TtuA is a helix-turn-helix transcriptional regulator from Pseudomonadota, and the segment used as the target may represent a single domain of it. The site in question combined helical surface with neighbouring strands and loops, and the binder was a nanobody.

Target sequence: MTHLLNEMSGLIAFVRTVEVGSFSAAARDLKTSPSAISKSVGRLEKLVGSRLFLRSTRALTLTPDGQMLFERIGPLLRELDASDDGLSSSSGLL

Starting nanobody: QVQLVESGGGLVQAEGSLRLSCLVSGDLSNVLTIGWYRQAPGKQREFVARIVVQTYTEYADSVRGRFTISKDNSKKTLYLQMGSLQPEDTAVYYCRLRNGGDYWGQGTQVTVSS

The predicted pose of the binder on its target:
């Protein structure tokens, strides 16, 4: 099993944060806390070896690496969701 | 802080068209999401359309095919082109920007008469 498959929750947290625009909004969607979302993204950043977000007191934005990862993974995760007919859990496949 | 100012609302006949604008005081090129919501009298505010970074757009089912969202980063302006308008599209339309923070404009009234 690859490192990214072990961090599936981190990938989902990352993609959702971008789509809804904040850690707190993503936390509401995923029924967890903003700090848990931030920590999950932080672990993903360590795994991939680069920052995905720039955090400042004024804004949360994507780094170039974050933009690149989102462009690759975001559509794939949306396609997996779109293929869900009640048999969507691709257990062990990803 | 980010300020958002909507314009372009008004009264229009059913099947007509309008283009809404939202002027953004900050940089528009690096926001996480920016989009439009609306609130009809007596109803909860609902999602209309959004742009997710520079990657893709999303639409509410009720407006898909009739509305087009776009932005012009050099003019710091978000647009909503609304076509085939129906009376149920009558609402105050709000611009919303998310960049870790959550910012709303004041809204612009759209009224579609039969």
């Amino acid at each position: 099993m690859t490192h990214l498959l072990n961090e599936m929750s981190g990938l989902i947290a990352f993609v959702r944060t971008v789509e809804v625009g904040s850690f707190s909004a993503a936390a509401r969607d995923l029924k967890t806390s903003p700090s848990a979302i931030s920590k999950s993204v932080g672990r993903l950043e360590k795994l991939v070896g680069s920052r995905l977000f720039l955090r400042s007191t004024r804004a949360l934005t994507l780094t170039p690496d974050g933009q690149m990862l989102f462009e690759r993974i975001g559509p794939l995760l949306r396609e997996l969701d779109a293929s869900d007919d009640g048999l969507s859990s691709s257990s062990g496949l990803l | 802080q980010v300020q958002l100012v909507e314009s372009g609302g008004g009264l229009v006949q059913a099947e007509g068209s309008l283009r809404l604008s939202c002027l953004v005081s900050g940089d528009l090129s690096n926001v996480l999401t920016i989009g439009w919501y609306r609130q009809a009298p007596g109803k909860q505010r609902e999602f209309v359309a959004r742009i997710v970074v520079q990657t893709y757009t999303e639409y509410a089912d009720s407006v898909r095919g009739r509305f087009t969202i776009s932005k012009d980063n050099s003019k710091k302006t978000l647009y909503l082109q609304m076509g085939s308008l129906q009376p149920e599209d009558t609402a105050v339309y709000y611009c919303r920007l998310r960049n870790g923070g959550d910012y709303w404009g004041q809204g612009t009234q759209v009224t579609v008469s039969s």

On the target, the site took in the helical residues T17 to V20, Q67, F70, E71, P75 and R78, the strand residues F53 and L60 to L62, and the loop residues G21, S22, R58 and A59. Positions are numbered sequentially along each chain, not by an antibody scheme. All structures and binding outcomes here were computed, not measured. The starting nanobody had no reliable predicted pose. Each step was compared with the parent, meaning the best design up to that point.

The first step, R50→K in the nanobody's CDR2, scored above the starting design. A pose emerged in which K50 made a hydrogen bond to the backbone of target E19. Lysine keeps the positive charge on a shorter, slimmer side chain, which may have fitted more easily here, though there was no earlier pose for comparison. K50 was carried forward.

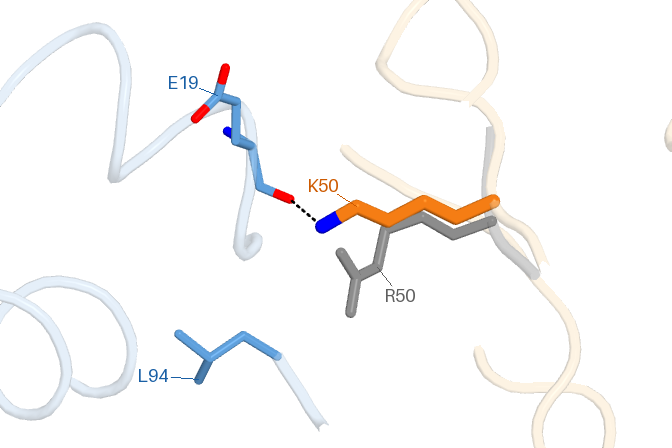
R50→K near target E19 and L94, with the old side chain gray, the new one orange and the target's residues blue. In every panel, a dashed line is a polar contact in that particular model; some don't hold up in repeat predictions, and the text doesn't count them.

The next step combined V52→I, T55→I and Y56→W in CDR2 with R96→H in CDR3, and it scored below the parent. No dependable pose remained. In the parent, nanobody V52 had packed on target V18, E19 and F70, while T55 and Y56 had hydrogen-bonded to target Q67 and E19 respectively, and both lay against F70. Nanobody R96 had only grazed target L94. The CDR2 mutations added bulk and removed two hydroxyls, but the loss could not be assigned to any one change.

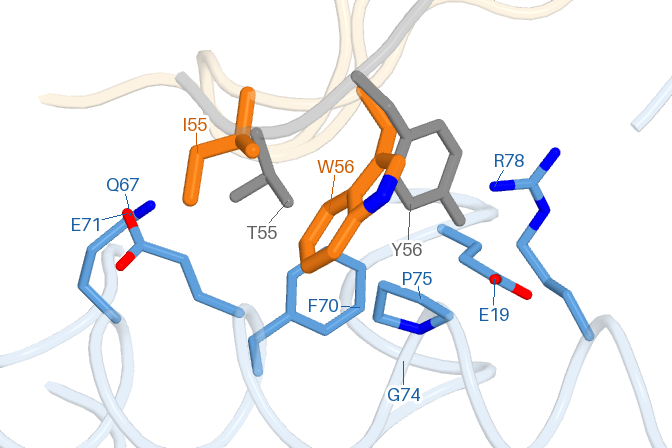
Y56→W and T55→I laid onto the parent's pose, near target E19, Q67, F70, E71 and R78.

L32→H and T33→K in CDR1, together with N99→Y and G100→L in CDR3, scored far below the parent. The model could no longer place the nanobody with confidence. Its L32 had rested on target G21, L60 and T61, and its T33 on E19. In CDR3, N99 and G100 had formed backbone-to-backbone hydrogen bonds with target L60 and G21. Such bonds require a close approach that larger side chains could obstruct, and histidine is a polar substitute for leucine. Either effect might have contributed.

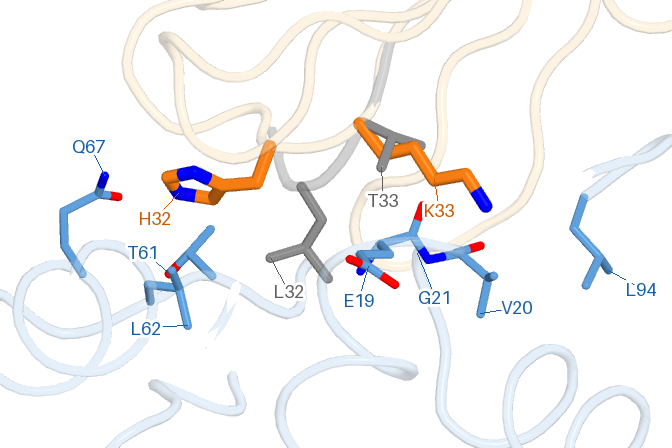
L32→H and T33→K overlaid on the parent's pose, near target E19, V20, G21, T61 and L62.

Tried alone, V52→T in CDR2 fell far below the parent. The pose became uncertain. Threonine has nearly the shape of valine but exchanges a methyl for a hydroxyl. Since the valine had packed against target V18, E19 and F70, a polar group was probably costly to bury on this largely nonpolar spot.

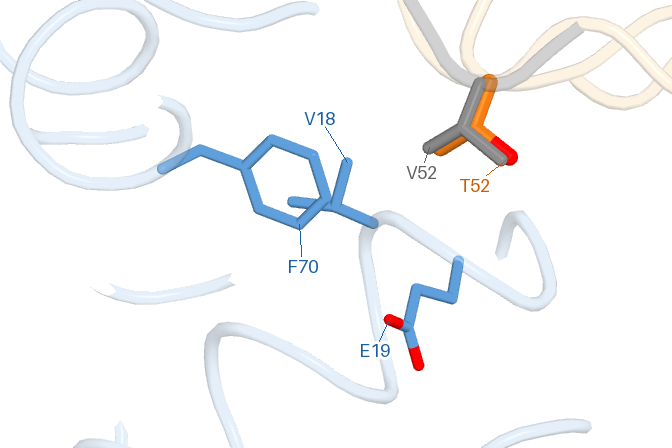
V52→T superimposed on the parent's pose beside target V18, E19 and F70.

Y56→F, also in CDR2, scored far below the parent. Here too no convincing pose was found. The tyrosine had packed on target E19, F70 and R78 and hydrogen-bonded to E19. Phenylalanine keeps the ring and lacks only the hydroxyl, which suggested that this parent depended on the polar tip.

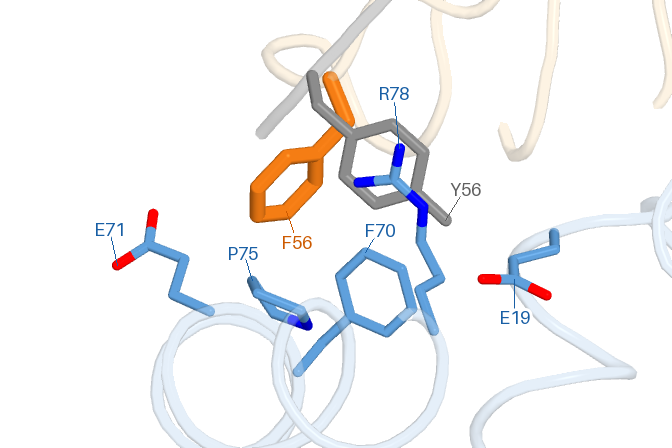
Y56→F laid onto the parent's pose, with target E19, F70, E71, P75 and R78.

With Y56→L, the design landed far below the parent. Leucine offered neither the hydroxyl that had reached target E19 nor the flat ring that had lain against F70 and R78, and the nanobody had no settled placement. Hydrophobic character alone appeared insufficient at this position.

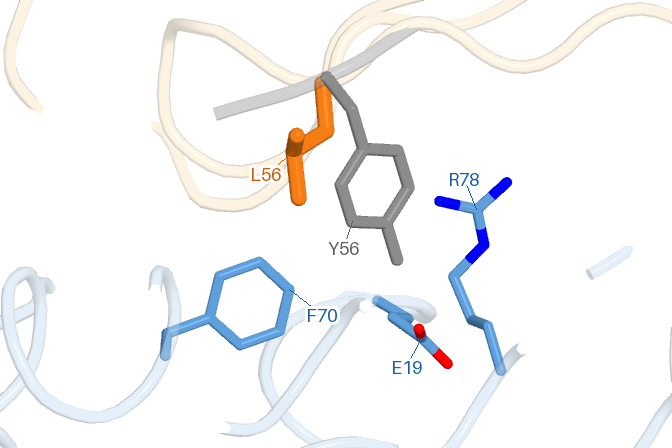
Y56→L overlaid on the parent's pose, near target E19, F70 and R78.

V53→G in the nanobody's CDR2 scored far above the parent. The valine had packed on target Q67 and F70, whereas the glycine only brushed V18, L62, Q67 and F70. The gains came in CDR1, where N30 formed a backbone-to-backbone hydrogen bond with target L62, and L32 extended its packing to target V18 and F53. Removing the side chain may have let CDR1 settle closer to the target's strands.

There were losses as well. Nanobody T55 gave up its hydrogen bond to target Q67 and its packing on F70, and Y56 lost its hydrogen bond to E19, so that bond was not needed in every arrangement. The design with K50 and G53 became the parent.

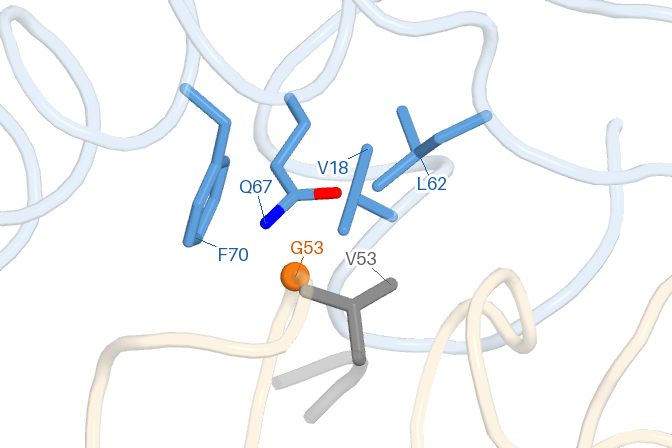
V53→G beside target V18, L62, Q67 and F70.

The CDR1 mutation L32→I scored far below this new parent. It left no trustworthy pose. The leucine had occupied a mostly nonpolar patch formed by target V18, G21, F53, L60, T61 and L62. Isoleucine has the same size but branches nearer the backbone, which may have fitted poorly in this particular parent. The contacts did not explain so large a drop.

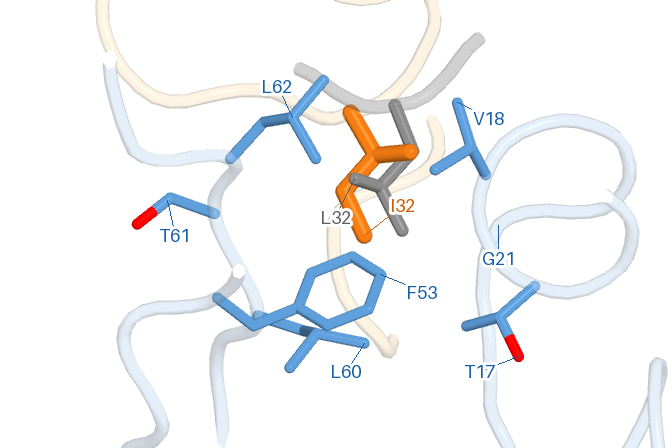
L32→I among target T17, V18, G21, F53, L60, T61 and L62.

A step joining L32→M and T33→S in CDR1 with Y56→T and E58→D in CDR2 came out far below the parent. Its placement was again unresolved. Besides the packing of L32, the mutations put at risk the hydrogen bonding of nanobody T33 to the backbone of target V18 and E19, the packing of Y56 on target P75 and R78, and a salt bridge from E58 to R78. Three side chains shrank and one became more flexible, and their effects could not be separated.

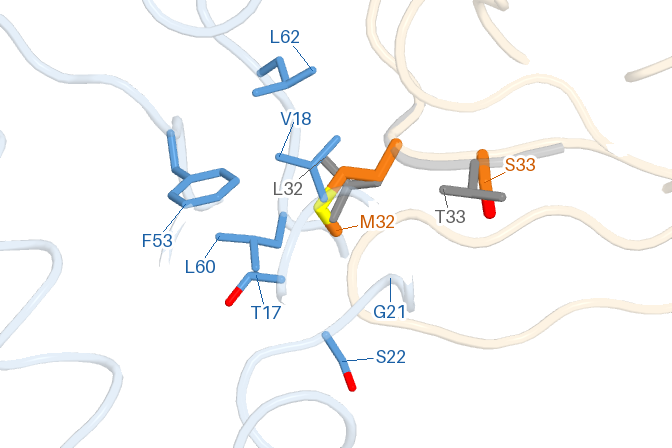
L32→M and T33→S near target V18, G21, F53, L60 and L62.

L32→S on its own scored far below the parent. The small polar serine made only glancing contact with target V18 and E19, and the pose moved. Nanobody V31 took up packing on target V18, L60 and T61, but N30 lost its contacts with T61 and L62, and V52 left V18. That a neighbouring valine moved onto the patch suggested a preference there for an aliphatic side chain.

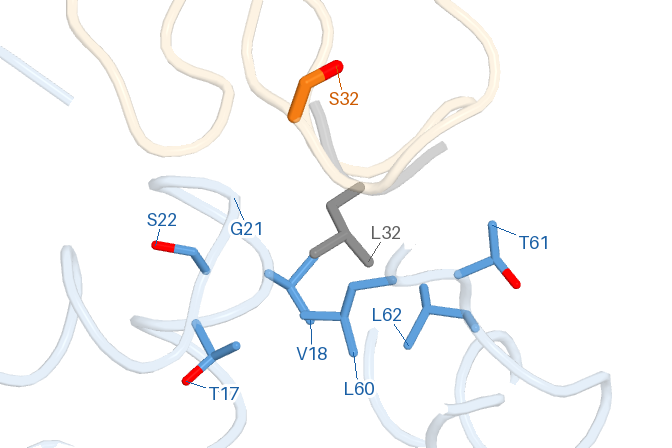
L32→S near target V18, G21, L60, T61 and L62.

The following step made L32→I in CDR1, K50→R and Q54→D in CDR2, and G101→N in CDR3, and it scored above the parent. Nanobody I32 covered the same patch as leucine except for target L62. Where Q54 had merely packed on target Q67, D54 made a backbone hydrogen bond to it. Nanobody T55 added backbone and side-chain hydrogen bonds to Q67, and Y56 packed on it too. N101 lightly touched target G21 and R58, much as the glycine had touched G21.

Against these gains, R50 sat near the like charge of target R78, where K50 had been just within reach of E19. Nanobody V52 also lost its packing on target V18 and E19, and Y56 left P75. The closer engagement of Q67 was a plausible source of the improvement, but no single mutation could be credited. Isoleucine had failed alone and R50 restored the starting residue, so both evidently depended on context. All four mutations were carried forward.

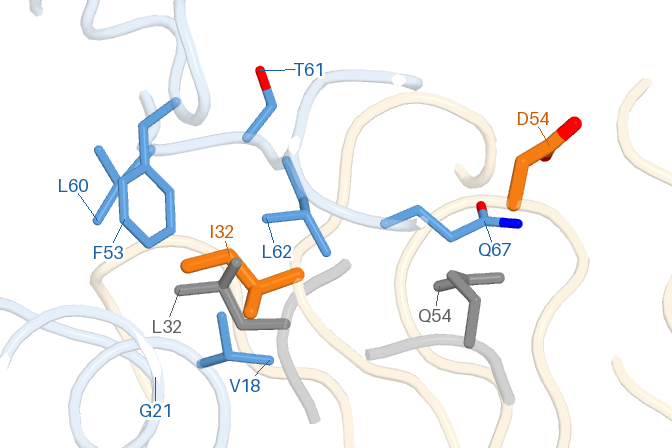
L32→I and Q54→D with target V18, G21, F53, L60, T61, L62 and Q67.

R98→N in CDR3 dropped far below the parent. The arginine had hydrogen-bonded to the backbone of target E19 and packed on V20 and G21. Asparagine kept only the G21 contact, and the pose shifted. It was probably too short to lie along this stretch and still deliver a hydrogen bond.

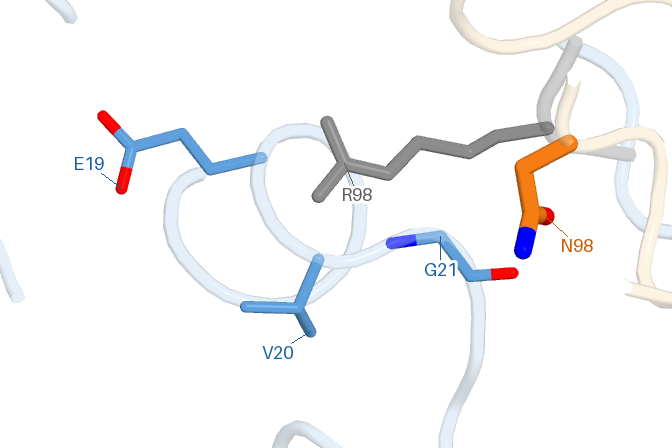
R98→N beside target E19, V20 and G21.

The design carrying I32→F in CDR1 scored far below the parent. Phenylalanine found no consistent contact with the target, and the nanobody was repositioned. Its T33 hydrogen-bonded to the backbone of target E19, and R50 and R98 formed salt bridges with target E19 and D29. However, D54 and T55 lost their backbone hydrogen bonds to target Q67, and Y56 no longer packed on it. The ring seemed too bulky for the patch, and the new salt bridges did not compensate.

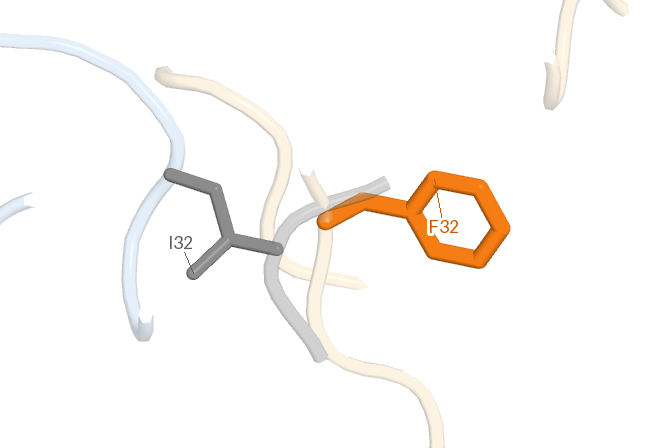
I32→F with the old binder laid onto the new pose, and no target residue close enough to be drawn.

R50→M in CDR2 scored far below the parent. Although methionine removed the like-charge pairing with target R78, a reliable pose disappeared. The contacts did not account for this. Both improved arrangements with either lysine or arginine had kept a positive charge here, which might have supported the nanobody's own loop structure or complemented the nearby target E19.

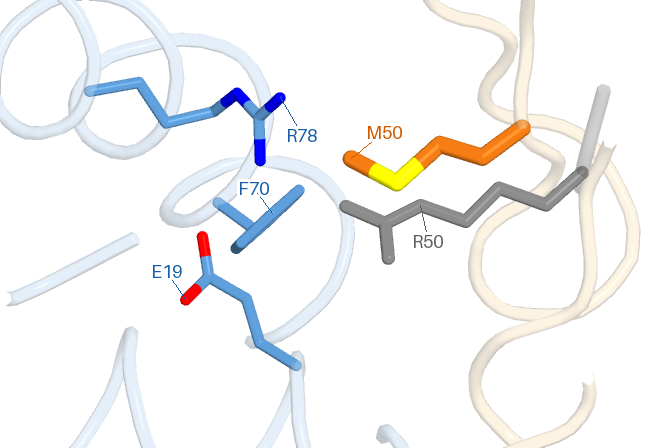
R50→M near target E19, F70 and R78.

For T55→H in CDR2, the score was below the parent's. Histidine preserved the backbone hydrogen bond to target Q67 but lost the one made by the threonine side chain. The small hydroxyl seemed better placed to meet the glutamine's amide than a larger ring.

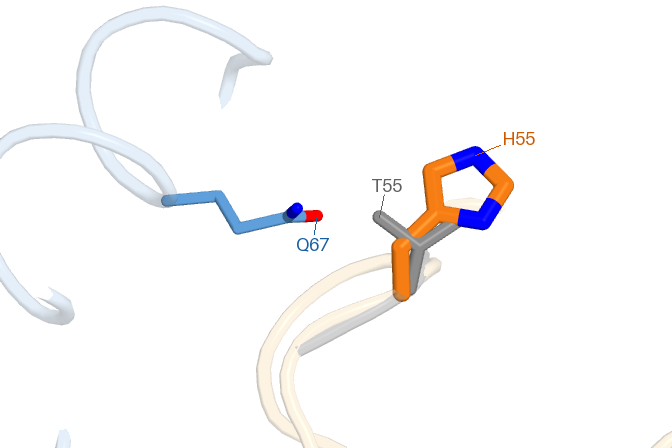
T55→H beside target Q67.

E58→D in CDR2 scored below the parent. The salt bridge with target R78 persisted, so the contacts alone did not explain the difference. Aspartate is one methylene shorter and may have reached the arginine with poorer geometry.

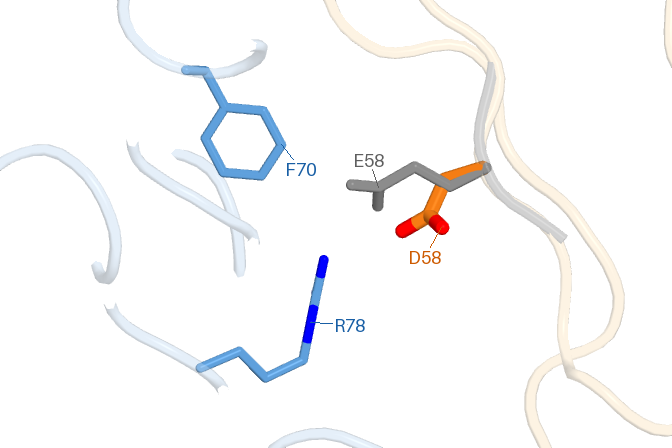
E58→D near target F70 and R78.

The best design overall was the one from the eleventh step. It scored far above the start and had a confidently predicted interface. With position 50 back at arginine, its net mutations were L32→I, V53→G, Q54→D and G101→N.

Final nanobody: QVQLVESGGGLVQAEGSLRLSCLVSGDLSNVITIGWYRQAPGKQREFVARIVGDTYTEYADSVRGRFTISKDNSKKTLYLQMGSLQPEDTAVYYCRLRNGNDYWGQGTQVTVSS

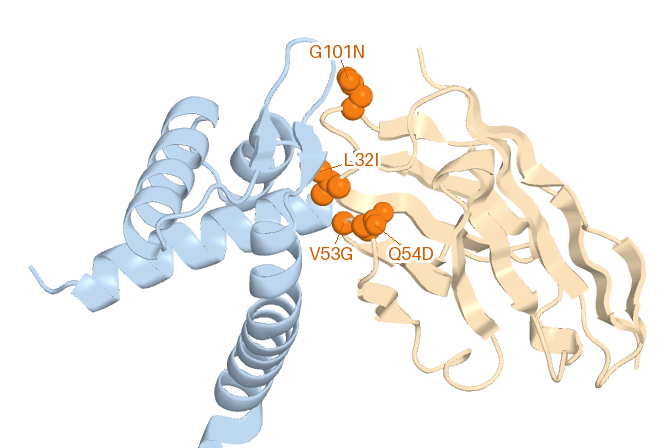
The whole final complex, with the target pale blue, the nanobody pale orange and the side chains that differ from the start as orange spheres.

Overall, the predictions favored a medium-sized aliphatic side chain at nanobody position 32, covering target V18, G21, F53, L60 and T61, with N30 alongside on T61. The choice between leucine and isoleucine depended on the other mutations. In CDR2 they favored glycine at 53, nonpolar V52 and aromatic Y56 against target F70, D54 and T55 hydrogen-bonding to target Q67, and the longer acid E58 paired with target R78. Position 50 did best with a positive charge, for reasons that remained unclear. In CDR3, the long R98 reached the backbone of target E19, while N99 and G100 paired their backbones with target L60 and G21.

The predictions disfavored a small polar or bulky aromatic residue at nanobody position 32, a hydroxyl at 52, methionine at 50, histidine at 55, any of the tested replacements for Y56, and shorter side chains at 58 or 98. They also showed that extra salt bridges were no substitute for filling the target's nonpolar patch and engaging its Q67.